The target is the transcription regulator TrmB N-terminal domain-containing protein from Sulfolobaceae.

Target sequence: MNYEINEKSFLLKRFLIVAYALSEADVDAFLRIVNSAEGKDVDSISSDLGISKSRASLILKKLSDAGLIEKQKSPVNKGGRPKFMYSVNKQELRSKLSRKALEVCQDLQGIVSSI

Starting minibinder sequence: GLDEAVSFIEKLIANAKTPTQVQMLQLAALVTILGSGASKREKKRGAKRIHEAVMRRLEQLGASEEKLELARRHYRELMQVIDNQ

Predicted starting complex, target first:
Amino acid sequence: MNYEINEKSFLLKRFLIVAYALSEADVDAFLRIVNSAEGKDVDSISSDLGISKSRASLILKKLSDAGLIEKQKSPVNKGGRPKFMYSVNKQELRSKLSRKALEVCQDLQGIVSSI
Amino acid sequence: GLDEAVSFIEKLIANAKTPTQVQMLQLAALVTILGSGASKREKKRGAKRIHEAVMRRLEQLGASEEKLELARRHYRELMQVIDNQ
Repeated sequence: MNYEINEKSFLLKRFLIVAYALSEADVDAFLRIVNSAEGKDVDSISSDLGISKSRASLILKKLSDAGLIEKQKSPVNKGGRPKFMYSVNKQELRSKLSRKALEVCQDLQGIVSSI
Repeated sequence: GLDEAVSFIEKLIANAKTPTQVQMLQLAALVTILGSGASKREKKRGAKRIHEAVMRRLEQLGASEEKLELARRHYRELMQVIDNQ
């Protein structure tokens, strides 16, 4: 597949990897959730990334624990047990990422000062 | 200019104490290169210099193969982004 990489998405991807200690798979899952109108469940992420449901669940837990995604019970419950839907509030996400960017800048300033 | 900024970041990378610090400096280099008014040729030269410094220091610090491969992907994608500016 031959297509151009968007500068903004590349910057966001690299920032997320460094700032939140994420893998490429973690970022891929995150961006798919960000770009989803209704959010994603574990089955959707497993299918989208071509990985096991247990690996997808671990990724979603990592992203949720980091505060990057929100976990909600599905409004449509089939099969008895509740299913969780993962989504983002883009306004809150932008605010969180802005604060994290400040933290990274402060860390870099510390490295420069050690010269 | 861009060459001076790249030389400075190369020095910081060579002295980084942990792979995480190398990754942070790589991010700083990325922002510096893409935000500069330099030509594509100059940006690519800077990106190559930073990549070589990153790989050398990560190896010296005993970074995992996962971190080395991440750095290689970073470089490949950065070169594509520069071409599309």

Every structure and binding outcome here is predicted from modelled complexes of target and binder, and none is measured.

## Design 1

Q: Would the binder change E77W be preferred over the starting design for engaging the target?

A: No, the start is predicted to bind better. Binder Glu77 forms salt bridges with target Lys13 and Arg14 and rests against Ile5 and Phe10. Tryptophan has no charge to pair, which may be why the variant finds no reliable binding position.

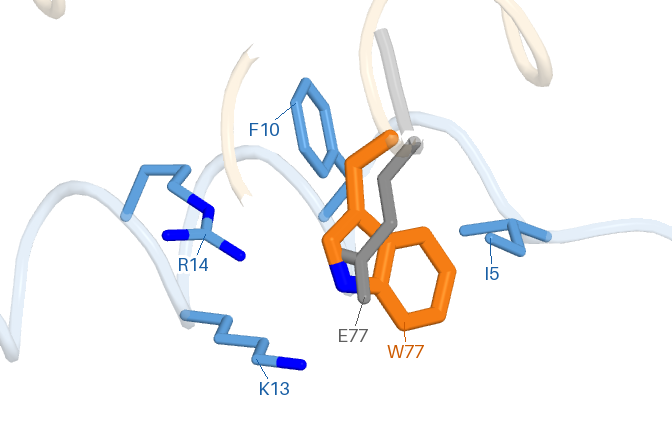
E77W overlaid on the earlier pose, with the old side chain gray, the new one orange, and target Ile5, Phe10, Lys13 and Arg14 blue. In every panel, a dashed line is a polar contact in that particular model; a bond that most other predictions lack is treated as absent in the text.

## Design 2

Q: How does L30I+L70K look for binding?

A: Poor; predicted binding deteriorates. Binder Leu30 meets target Phe10, Leu11 and Arg14, while binder Leu70 meets target Ile17 and Glu24. The variant's placement is uncertain, and neither change can be blamed alone.

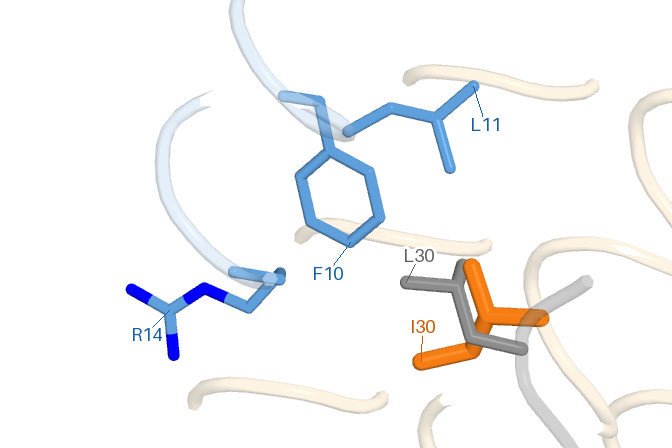
L30I beside target Phe10, Leu11 and Arg14.

## Design 3

Q: Is M24W expected to increase affinity?

A: No; a decrease is expected. The binder's flexible Met24 fits against target Asp107, Leu108 and Ile111. A rigid indole may be too bulky here, though there is no dependable complex to inspect.

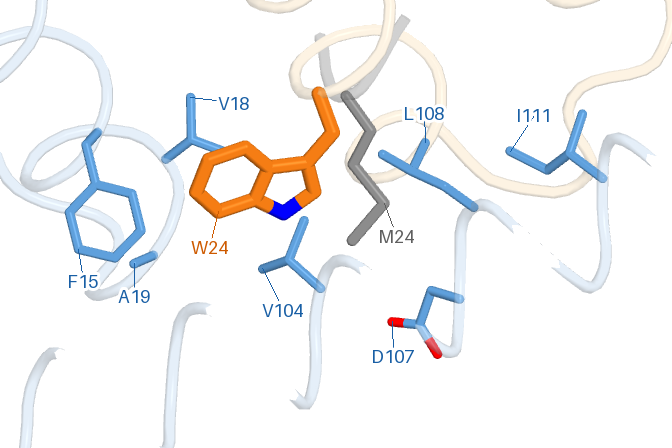
M24W near target Asp107, Leu108 and Ile111.

## Design 4

Q: True or false: with L34I, the binder no longer binds as well as the start.

A: True, it is predicted to bind less well. Binder Leu34 lies against target Glu7, Phe10 and Leu11. Isoleucine branches nearer the backbone and may fit this surface poorly, but its contacts remain unresolved.

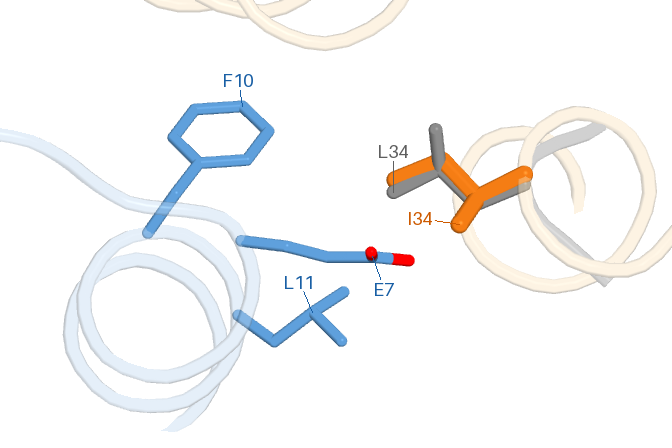
L34I beside target Glu7, Phe10 and Leu11.

## Design 5

Q: Could you tell me whether L12V+E77Y loses or gains affinity?

A: It loses predicted affinity, and no clear docking emerges. Valine shortens binder Leu12, which touches target Ile115, and tyrosine removes the charge that pairs with target Lys13 and Arg14. Either could be responsible.

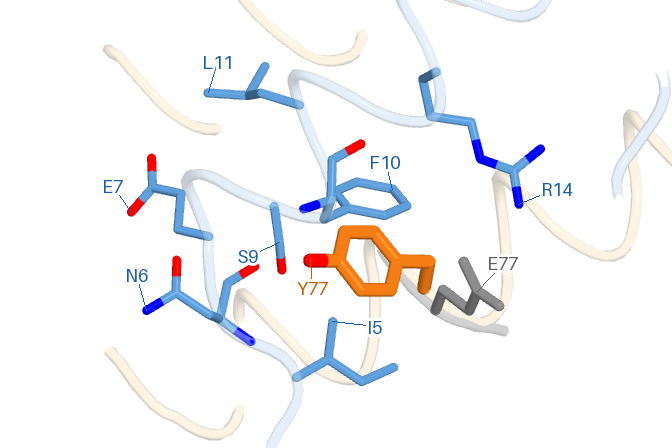
E77Y overlaid on the earlier pose, near target Ile5, Phe10 and Arg14.

## Design 6

Q: Is H74Y+Q80L a better binder, a worse binder, or equivalent?

A: A worse binder, as modelled. Binder His74 contacts target Arg14, and binder Gln80 contacts target Ile5. Without a trustworthy arrangement for the variant, the contacts do not explain the loss.

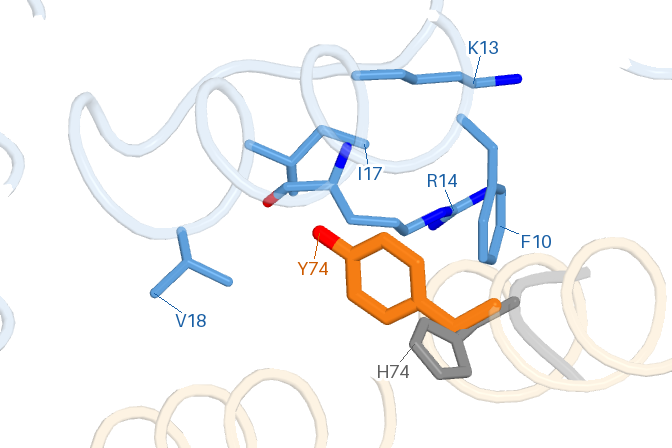
H74Y overlaid on the earlier pose, near target Phe10, Arg14 and Ile17.

## Design 7

Q: Would L30A be preferred over the starting design?

A: Yes, it is predicted to bind far better. Where binder Leu30 touches target Phe10, Leu11 and Arg14, alanine touches only Phe10. Binder Leu27 loses target Arg14, but the backbone of binder Leu70 now hydrogen-bonds to that arginine, and binder His74 reaches target Phe10. The smaller side chain probably lets the neighbouring helix settle against the target. L30A is carried forward.

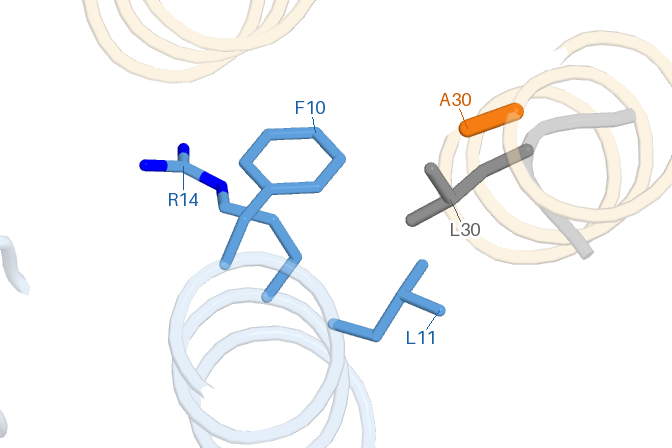
L30A beside target Phe10, Leu11 and Arg14.

## Design 8

Q: How does adding L27V+E77R look for binding?

A: Very poor; predicted binding falls far below the best design so far, with no convincing complex. Valine shortens binder Leu27, which meets target Phe15. Binder Arg77 would face target Lys13 and Arg14, plausibly turning attraction into repulsion, though the two effects cannot be separated.

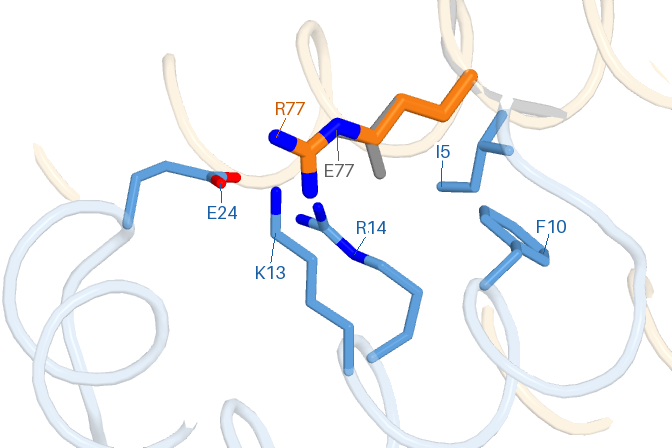
E77R overlaid on the earlier pose, near target Lys13, Arg14 and Glu24.

## Design 9

Q: Is H74F expected to increase affinity?

A: No; a decrease is expected. Like histidine, phenylalanine contacts target Phe10 and Arg14. Elsewhere, however, binder Ala30 loses target Phe10, and binder Leu70 loses its backbone hydrogen bond. These losses seem to outweigh gains such as a salt bridge from binder Arg73 to target Glu24.

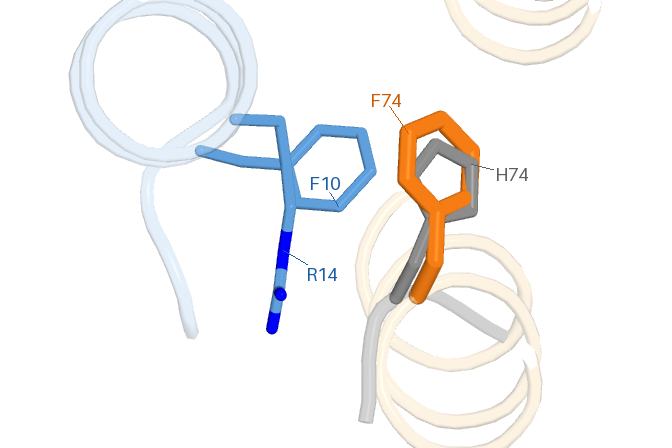
H74F beside target Phe10 and Arg14.

## Design 10

Q: True or false: with L34H, the binder no longer binds as well as the best design so far.

A: True, its computed binding is far weaker. Histidine keeps leucine's contacts with target Glu7 and Leu11 but loses Phe10, and binder Leu70 loses its hydrogen bond to target Arg14. A polar ring probably covers this largely hydrophobic patch poorly.

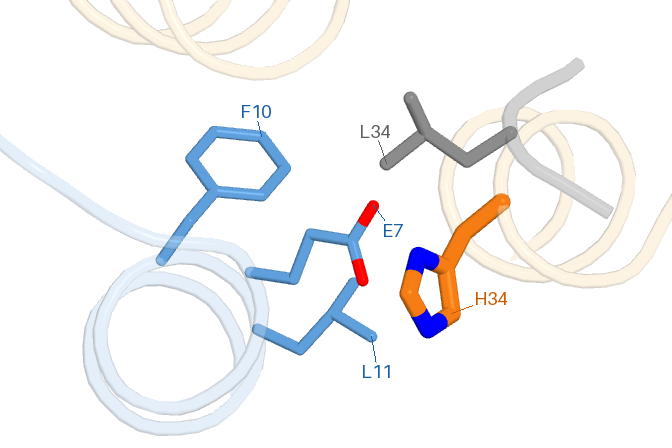
L34H beside target Glu7, Phe10 and Leu11.

## Design 11

Q: Can you tell me whether A30K loses or gains affinity?

A: It loses a great deal of predicted affinity, and the binder cannot be placed reliably. Binder Ala30 sits against target Phe10, where a long, charged lysine probably lacks both room and access to water.

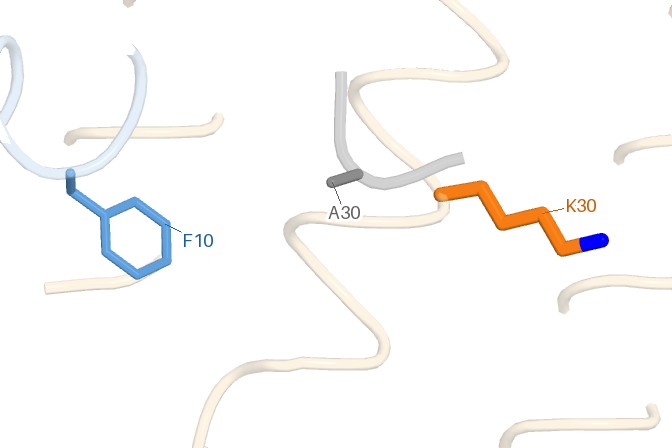
A30K beside target Phe10.

## Design 12

Q: Evaluate L25F: better binder, worse binder, or equivalent?

A: Equivalent, by prediction. Binder Leu25 touches target Ile111, and phenylalanine also reaches target Leu108. The extra hydrophobic contact brings no evident benefit, so leucine stays.

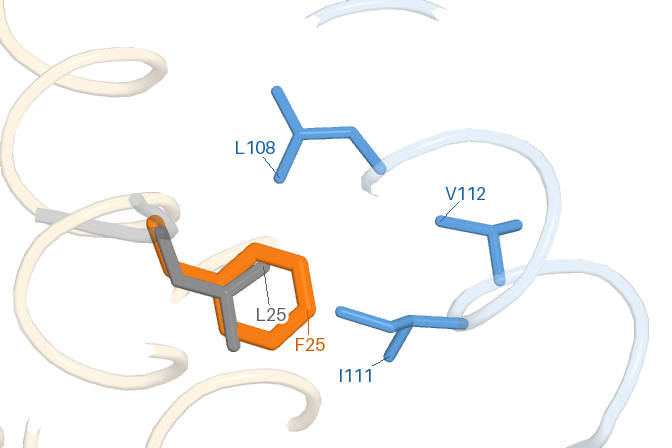
L25F near target Leu108, Ile111 and Val112.

## Design 13

Q: Would M24I+R73S be preferred over the best design so far?

A: Yes, it is predicted to bind better. Binder Ile24 keeps methionine's contacts with target Asp107 and Leu108 and adds Val104 and Ile111. Binder Arg73 lies against target Glu24 but near the like charge of target Lys13; serine removes that charge and hydrogen-bonds to target Arg14 and Glu24. Fuller packing, less repulsion or both may help. Both changes are kept.

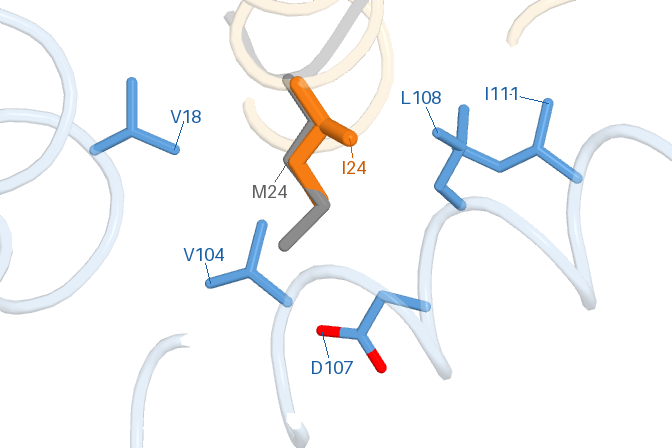
M24I near target Val104, Asp107, Leu108 and Ile111.

## Design 14

Q: How does E77M look for binding?

A: Very poor; modelled binding deteriorates sharply. Methionine retains target Phe10 but gives up Ile5 and the salt bridges to Lys13 and Arg14. Hydrogen bonds from binder Ser73 to target Arg14 and from binder Gln85 to target Glu7 also disappear. Hydrophobic contact apparently cannot replace charge pairing here.

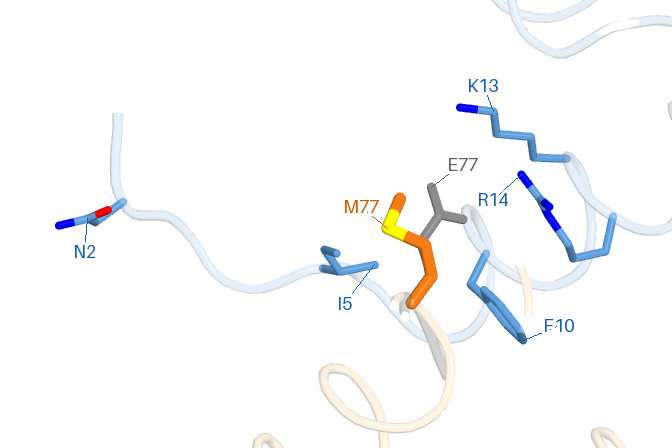
E77M near target Ile5, Phe10, Lys13 and Arg14.

## Design 15

Q: Is E77W, now made on the best design so far, expected to increase affinity?

A: No; a decrease is expected. This time the complex is defined, and binder Trp77 touches only target Phe10. Losing glutamate's salt bridges is again the likely cost.

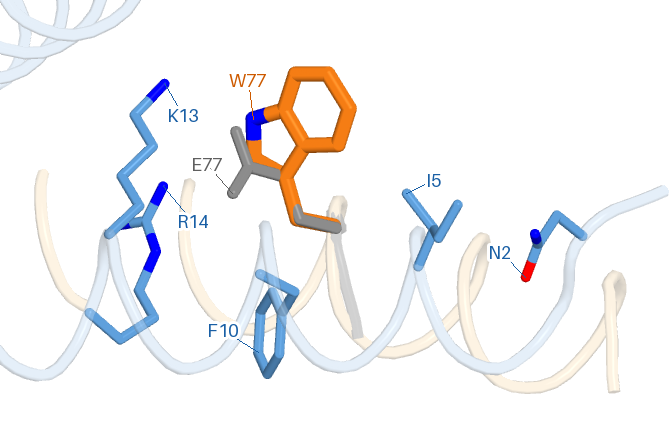
E77W near target Ile5, Phe10, Lys13 and Arg14.

## Design 16

Q: True or false: with F8W+L27F, the binder no longer binds as well as the best design so far.

A: False; it is predicted to bind about as well. Binder position 8 trades target Ile115 for Val112. Binder Phe27 adds target Leu11 to leucine's contacts with Arg14 and Phe15, while binder Gln23 loses target Val18. The larger rings seem merely to redistribute packing, and neither is kept.

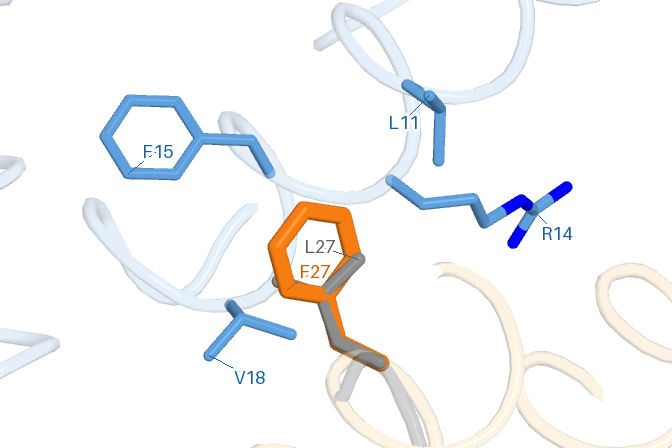
L27F near target Leu11, Arg14, Phe15 and Val18.

## Design 17

Q: Could you tell me whether T20Y+L70V loses or gains affinity?

A: It gains predicted affinity. Binder Thr20 makes no lasting contact, whereas tyrosine reaches target Val18 and Asp107, hydrogen-bonding to the latter. Binder Val70 keeps target Ile17, exchanges Glu24 for Ser23, and makes a backbone hydrogen bond to Arg14. These gains seem to outweigh lost packing, such as that of binder Leu34 against target Leu11. Neither change can be credited alone, and both are carried forward.

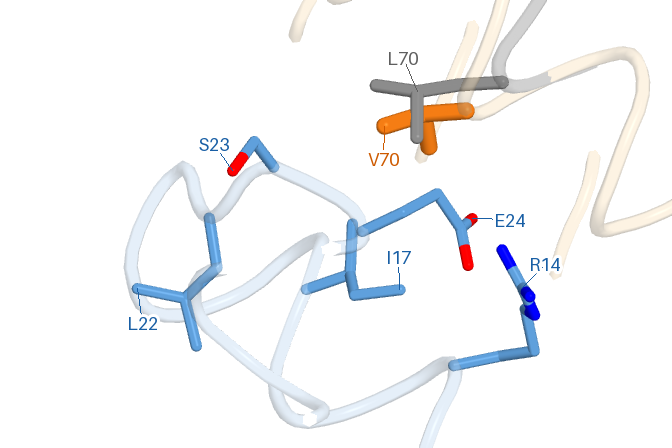
L70V near target Arg14, Ile17, Ser23 and Glu24.

## Design 18

Q: Evaluate L34F+E66V: better binder, worse binder, or equivalent?

A: Equivalent, as computed. Binder Phe34 keeps target Glu7 and Phe10 and regains Leu11, while binder position 66 touches target Ser23 either way. A hydrophobic ring appears tolerated, but even with new contacts nearby there is no clear gain, so neither change is kept.

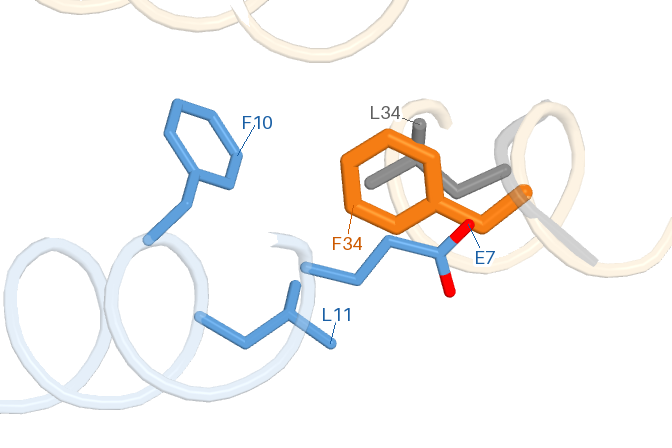
L34F beside target Glu7, Phe10 and Leu11.

## What the target wants

The best design overall carries T20Y+M24I+L30A+L70V+R73S and is predicted to bind far better than the start.

Final sequence: GLDEAVSFIEKLIANAKTPYQVQILQLAAAVTILGSGASKREKKRGAKRIHEAVMRRLEQLGASEEKLEVARSHYRELMQVIDNQ

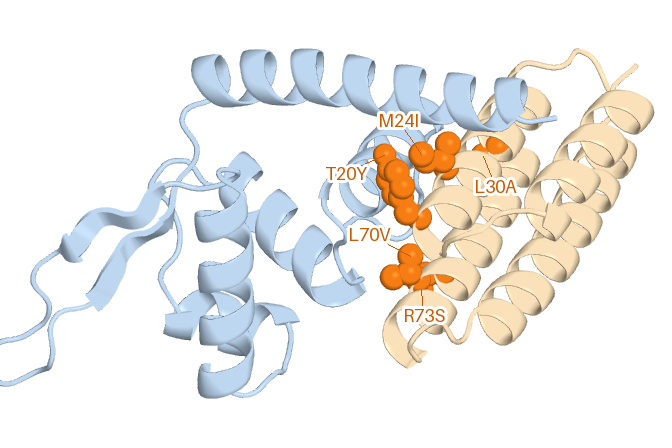
The final complex, with the target pale blue, the binder pale orange, and side chains that differ from the start as orange spheres.

Around target Phe10, the predictions favor a small residue at binder position 30, where alanine gives the only large gain, with binder Leu34, His74, Leu78 and Val81 also covering the ring. They favor glutamate at binder position 77, paired with target Lys13 and Arg14; every design that replaces it fares worse.

Along target Val104, Leu108 and Ile111, they favor moderately sized hydrophobic side chains, as in binder Ile24 and Leu25. Binder Tyr20 extends this surface with a hydrogen bond to target Asp107, while the compact, uncharged binder Val70 and Ser73 meet the region from target Ile17 to Glu24. The support for M24I+R73S and T20Y+L70V comes only as pairs.

In the binder, the predictions argue against lysine at 30, tryptophan at 24, isoleucine or histidine at 34, and phenylalanine at 74. Larger aromatics at 8, 25, 27 and 34 appear tolerated without improving predicted binding, so fit and charge pairing seem to matter more than added contact.